# Designing a minibinder against a DUF1318 protein

The target was a DUF1318 domain-containing protein from Pseudomonadota, possibly just one domain of it. Its site was mostly helical, with hydrophobic side chains set among charged ones.

Target sequence: MLAGVGWAATAWSATLEQAKSQGLVGEQPNGYLGVVVANASGEVQSLVADINKKRKVEYQGIARRNNTSVEAVEALAGKKAIERTPPGQFVRLPSGQWVKK

Starting binder, 89 residues: DSDSDSSEEESFIAELKRILREIAIYLLFYEDLSEEDDEDDEEKEELVKELMSLIKEFHKLLKKAKSKFGSKDYDKEYREFLIFVKIFF

Predicted structure:
Amino acid sequence: MLAGVGWAATAWSATLEQAKSQGLVGEQPNGYLGVVVANASGEVQSLVADINKKRKVEYQGIARRNNTSVEAVEALAGKKAIERTPPGQFVRLPSGQWVKK
Amino acid sequence: DSDSDSSEEESFIAELKRILREIAIYLLFYEDLSEEDDEDDEEKEELVKELMSLIKEFHKLLKKAKSKFGSKDYDKEYREFLIFVKIFF
């Protein structure tokens, strides 16, 4: 909590790292980012949408090159994204519930 | 023993392909991160470590497969690996 002045100076734009560390965004089992809090700013919502759009294109490419379903690629990516989320950041359970690692 | 080698070779090919998928996924995750924010970028550093580990694992497994089975089919997986490395590095 604590030294918020330095954060304000460096957090003028919503980066993925900052959004995750602030508990606003987290990884989901389906391989896509989700917004954890209902009142997240439009900037955070746009960040998530932009990243998910790029992820979808890449997952489709991986699936095509590997002759596998997009769903399988997405599930693998989601599993890896959740496994590598550090303590203190949010992930979504298969139930749909957000929990802090 | 020949039947065992054939089944083991299929496992090696599947594992090589899995590693390539993970490399592609982790490179995508790296691209999700901001280039300008290096102050608190523990996730970037962790991704680089994980990518390097996957690259090393791929090379080790590919060398083992080629040594054990001598198959030209592994050249496809290696070329795909080089494409990913070239595109993202």
């Amino acid at each position: 909590m604590l030294a918020g002045v330095g954060w304000a100076a460096t957090a003028w734009s919503a980066t993925l790292e900052q959004a995750k560390s602030q508990g606003l965004v987290g990884e989901q089992p389906n391989g896509y980012l989700g917004v954890v809090v209902a009142n997240a700013s439009g900037e955070v919502q746009s960040l998530v949408a932009d990243i998910n759009k790029k992820r979808k294109v890449e997952y489709q490419g991986i699936a095509r090159r590997n002759n596998t379903s997009v769903e399988a690629v997405e599930a693998l990516a989601g599993k890896k994204a959740i496994e590598r989320t550090p303590p203190g950041q949010f992930v979504r359970l298969p139930s749909g519930q957000w929990v802090k690692k | 023993d020949s039947d065992s080698d054939s089944s083991e070779e299929e496992s090696f090919i599947a594992e090589l392909k899995r590693i390539l998928r993970e490399i592609a996924i982790y490179l995508l995750f790296y691209e999700d991160l901001s280039e300008e924010d290096d102050e608190d970028d523990e996730e970037k550093e962790e991704l680089v470590k994980e990518l390097m580990s996957l690259i090393k694992e791929f090379h080790k497994l590919l060398k083992k497969a080629k040594s054990k089975f001598g198959s030209k089919d592994y050249d496809k997986e290696y070329r795909e690996f080089l494409i990913f490395v070239k595109i993202f590095f």

Every structure and binding outcome here came from prediction rather than measurement.

In the starting model, binder helix 1 lay across the site, with I25 against target L76 and A77, and F29 against target R55, A77 and A81. Acidic residues on binder helix 2 paired with target R84. Each variant was built on the parent sequence, meaning the best binder so far, and its mutations were carried forward only if it improved on that parent.

## Helix 1 and the following loop

The binder with Y26→E + F29→Y + L33→F + F84→L was predicted to bind far more weakly than the parent sequence. It could not be placed reliably on the target, leaving no new contacts to interpret. Binder Y26 had rested on target K80 and R84, so changing it together with F29 may have disrupted the aromatic packing.

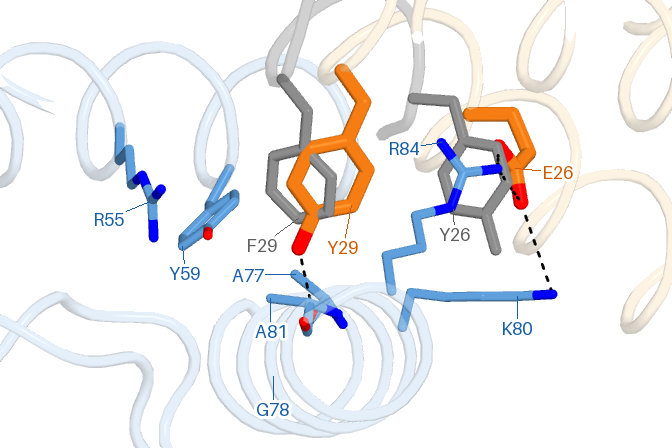
Binder F29→Y and Y26→E near target R55, A77, K80, A81 and R84, with old side chains gray, new ones orange and target residues blue. Throughout, dashed lines are the polar contacts of just the one model drawn; the text follows the consensus of the predictions, so the two can differ.

The next mutation was R21→I, and predicted binding improved. Both side chains lay against target I62 and N66, but isoleucine probably suited the hydrophobic I62 better and spared the interface a positive charge. This variant became the parent sequence.

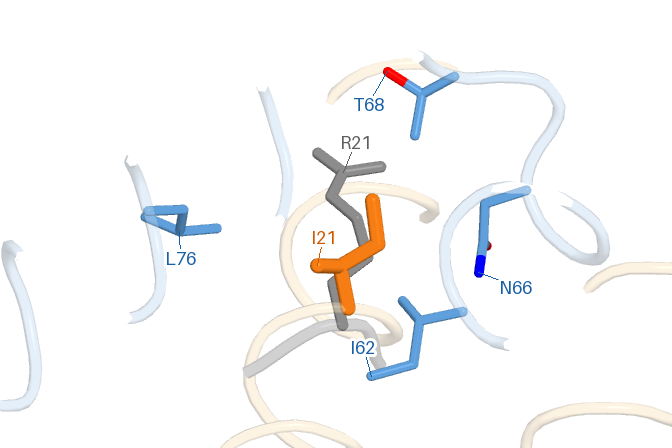
Binder R21→I beside target I62, N66, T68 and L76.

E36→S made essentially no difference to computed binding. Neither residue at this loop position kept a contact with the target.

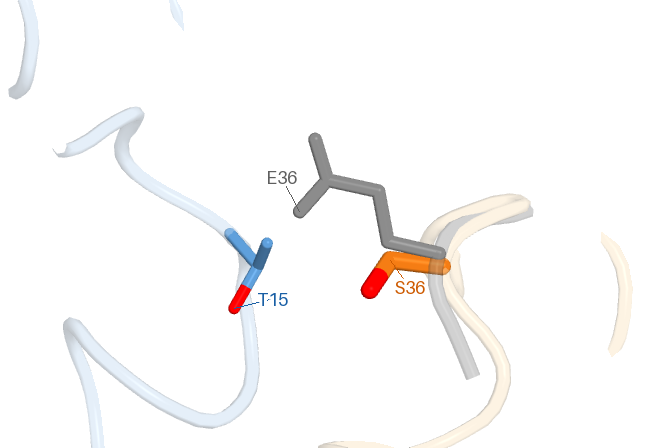
Binder E36→S with target T15.

The variant carrying F29→Q + L33→H + E50→W + E80→S was a far weaker predicted binder than its parent. Binder Q29 traded the ring's packing for hydrogen bonds to target R84 and the A77 backbone. Binder W50 settled on target K80 and R84, while binder Y26 lost both, and the salt bridges from binder E50 and E80 disappeared. The new polar contacts apparently could not cover these losses.

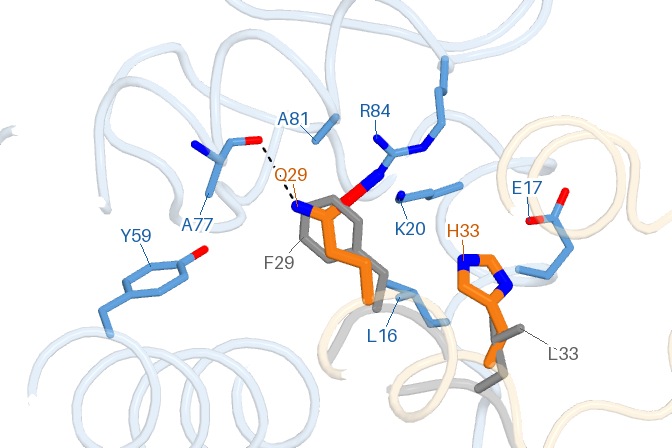
Binder F29→Q and L33→H among target L16, E17, A77, A81 and R84.

## The charged borders of the site

With Y26→F + E31→D + D32→P + E43→Q, modelled binding fell sharply. Salt bridges from binder positions 31, 32 and 43 to target K54, R55 and R84, respectively, were lost, and the binder shifted. Proline may also have distorted the end of helix 1.

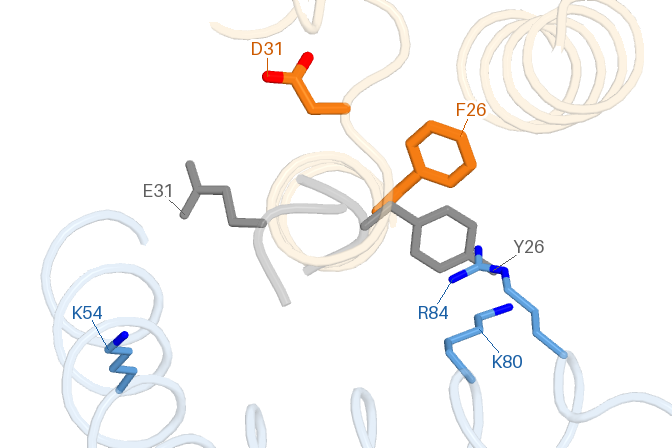
Binder Y26→F and E31→D with target K54, K80 and R84.

K17→T left predicted binding about the same. Threonine sat against target N66, which lysine had only grazed, but the closer contact brought no clear benefit.

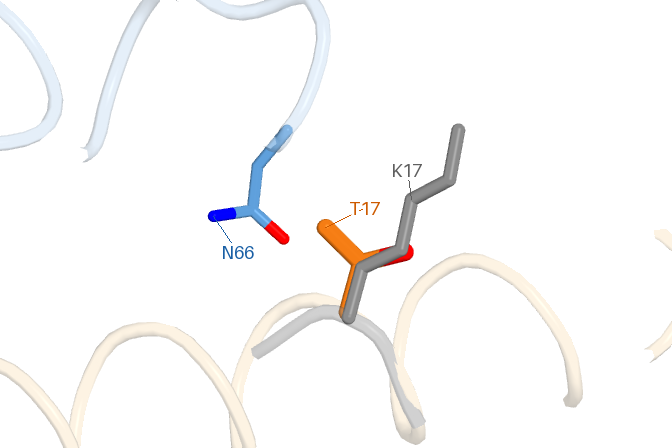
Binder K17→T next to target N66.

The binder with L20→K + E22→G + D32→S + E43→M came out far weaker than its parent in the prediction. Binder K20 gained a hydrogen bond to target N66, but the three replaced acids gave up their salt bridges to target K80, R55 and R84. Poorer charge matching was a likely cause, and glycine could have loosened the helix.

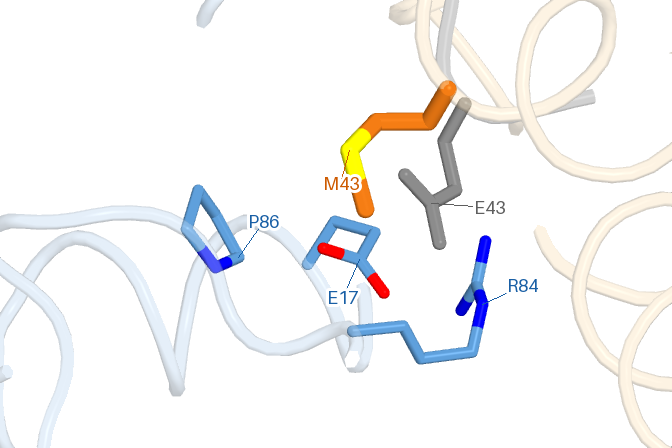
Binder E43→M near target E17 and R84.

Changing the binder by I21→V + L28→Q + E39→D + E50→V had no net effect on expected binding. Binder V21 still met target I62 and N66, and binder Q28 still met target R55 and E58. Salt bridges from binder E50 to target R84 and from binder E31 to target K54 were lost, suggesting that neither was essential.

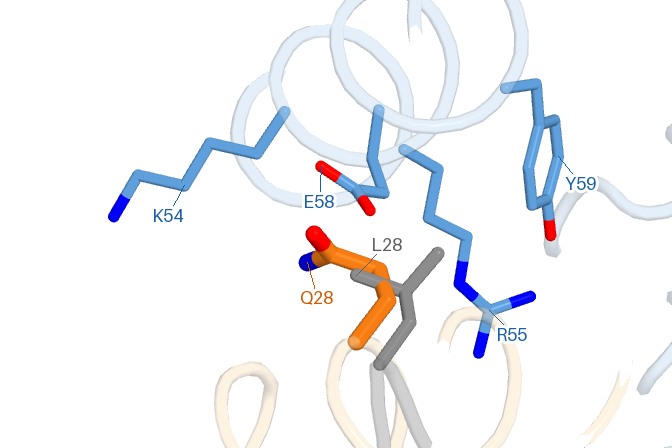
Binder L28→Q facing target K54, R55, E58 and Y59.

## The middle of helix 1 and its neighbors

K17→A + F29→L + E36→G + E50→D weakened predicted binding. Binder L29 reached target A81 but no longer R55 or A77, whereas binder D50 kept a salt bridge to target R84. The smaller side chain at position 29 was the likeliest cause, though it was not tested alone.

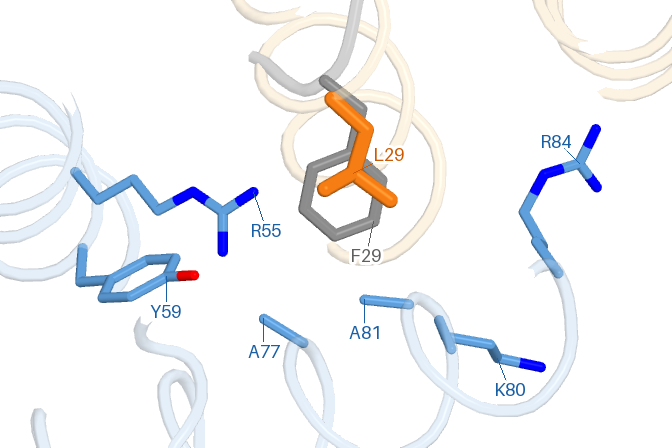
Binder F29→L among target R55, Y59, A77 and A81.

The A24→Q variant was comparable to its parent in modelled binding. Glutamine preserved the contact with target I62 and added a hydrogen bond to target R65. Such a bond may gain little when it merely replaces bonds to water.

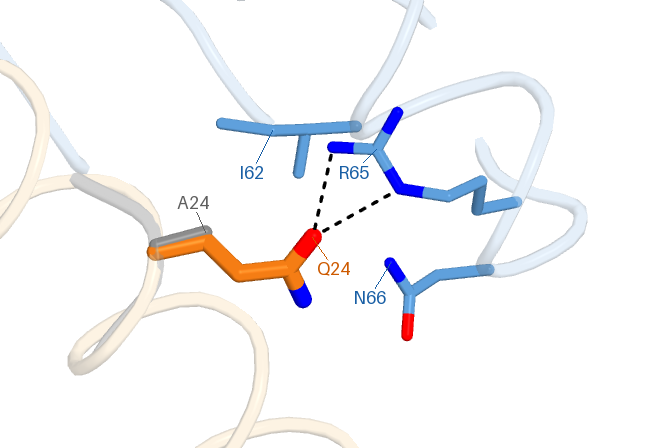
Binder A24→Q beside target I62, R65 and N66.

After Y26→F + D32→A + E50→R + F84→E, computed binding was severely impaired. Binder positions 26 and 32 lost hold of the target, binder R50 put a positive charge beside target R84, and the pose moved. A new salt bridge from binder E84 to target R65 evidently did not compensate.

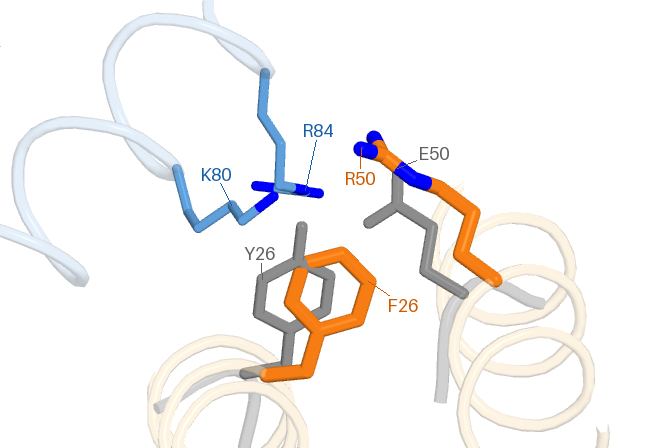
Binder Y26→F and E50→R with target K80 and R84.

E22→L made little difference to predicted affinity. Leucine gave up the salt bridge to target K80 but lay against both K80 and L76, plausibly an even exchange of charge pairing for hydrophobic contact.

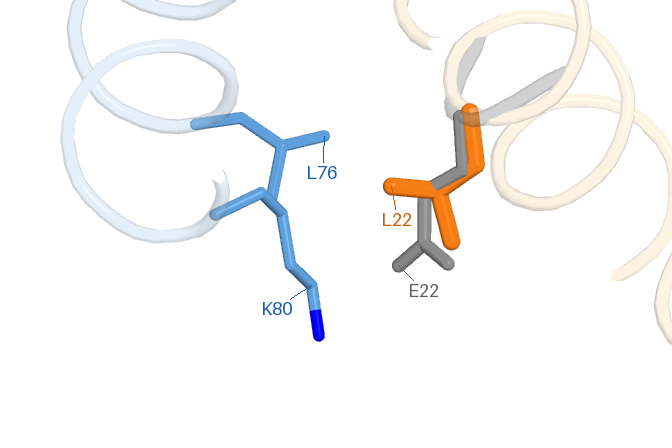
Binder E22→L near target L76 and K80.

## The end of helix 1, near target R55

The binder with F29→L + L33→Q + E36→L + D40→P was expected to bind far more weakly than its parent. Binder L29 again held only target A81, and binder Q33 merely brushed target E17, where leucine had rested. The drop exceeded that of the earlier L29 variant, perhaps because the loop mutations or the proline in helix 2 added a penalty.

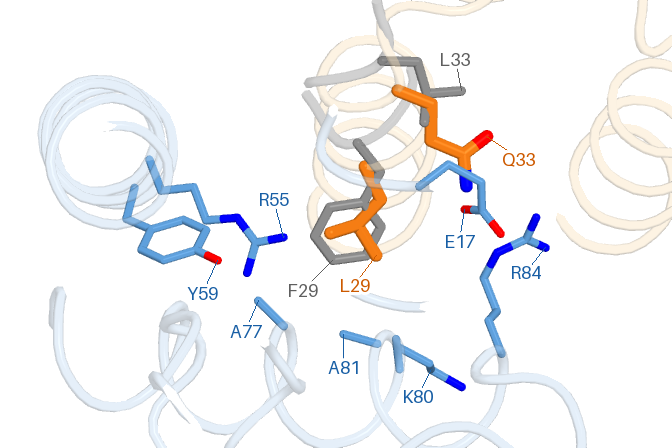
Binder F29→L and L33→Q with target E17, R55, A77 and A81.

The single mutation D32→W reduced predicted binding. Tryptophan spread over target R55, E58 and Y59 and hydrogen-bonded to E58, but the salt bridge to R55 was gone. Binder I21 also lost target I62, and binder L28 lost target K54 and R55. The bulky ring seemed to cost more in charge pairing and neighboring fit than it contributed.

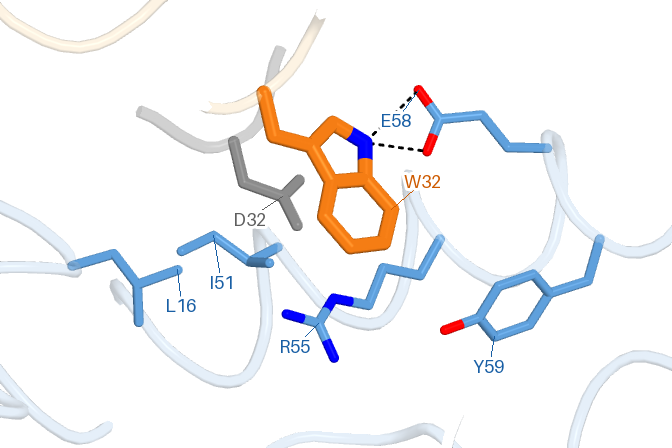
Binder D32→W among target I51, R55, E58 and Y59.

S7→R + L20→I + A24→Q + D32→E strengthened predicted binding. Binder E32, one methylene longer than aspartate, kept the salt bridge to target R55 while reaching target I51. Binder Q24 again bonded to target R65, and binder I21 gained target V73 and L76. Binder R7 and I20 made little or no contact, and A24→Q alone had been neutral, so E32 was a plausible contributor, although no variant isolated it. All four mutations entered the parent sequence.

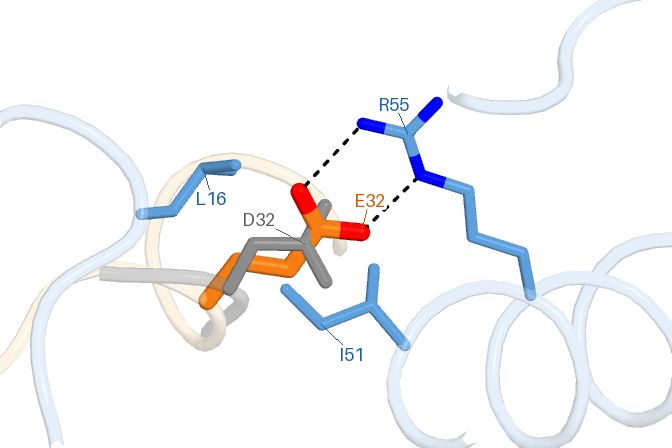
Binder D32→E near target L16, I51 and R55.

## The binder's N-terminal region and helix 2

The E9→I variant was a weaker predicted binder than the new parent. Neither side chain steadily touched the target, so the contacts did not explain the result.

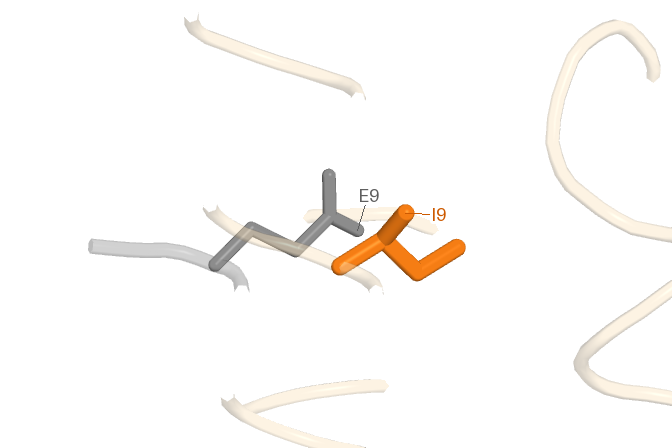
Binder E9→I, with no target residue near enough to draw.

With R18→Q + E39→Y + E46→A + E50→W, modelled binding declined. Binder Q18 removed a positive charge near target K80, and binder W50 lay on target K80 and R84. However, position 50 lost its salt bridge and binder I21 lost target V73 and L76, which may have outweighed those gains.

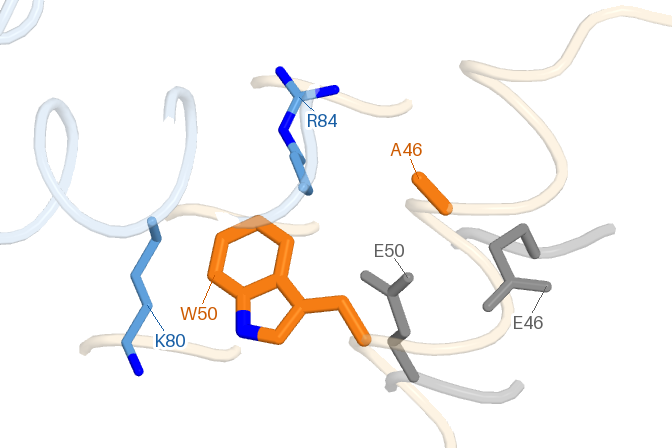
Binder E50→W and E46→A beside target K80 and R84.

## The whole interface

The best design carried S7→R + L20→I + R21→I + A24→Q + D32→E. It had a confidently modelled interface and was predicted to bind far better than the starting binder.

Final sequence: DSDSDSREEESFIAELKRIIIEIQIYLLFYEELSEEDDEDDEEKEELVKELMSLIKEFHKLLKKAKSKFGSKDYDKEYREFLIFVKIFF

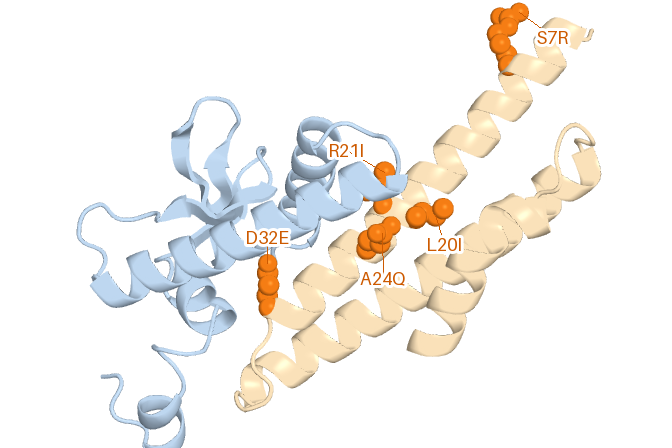
The final complex, with the target pale blue, the binder pale orange and side chains that differ from the start shown as orange spheres.

The predictions favored a hydrophobic face on binder helix 1, with isoleucine or possibly valine at position 21 against target I62, and phenylalanine at 29 against target R55 and A81. Binder I25, never varied, covered target L76 and A77, while binder Y26 covered target K80 and R84. Every variant that replaced binder Y26, F29 or L33 fared worse, though always alongside other mutations.

Around that face, the predictions favored acids: one at binder position 32 for target R55, glutamate in the best design, and E43 for target R84, the latter inferred only from combined mutations. Binder positions 17, 22, 24 and 36 tolerated substitution. The changes to avoid, by these models, were a smaller or more polar residue at 29, a bulky or uncharged one at 32, the removal of several salt bridges at once, and probably a positive charge beside target R84.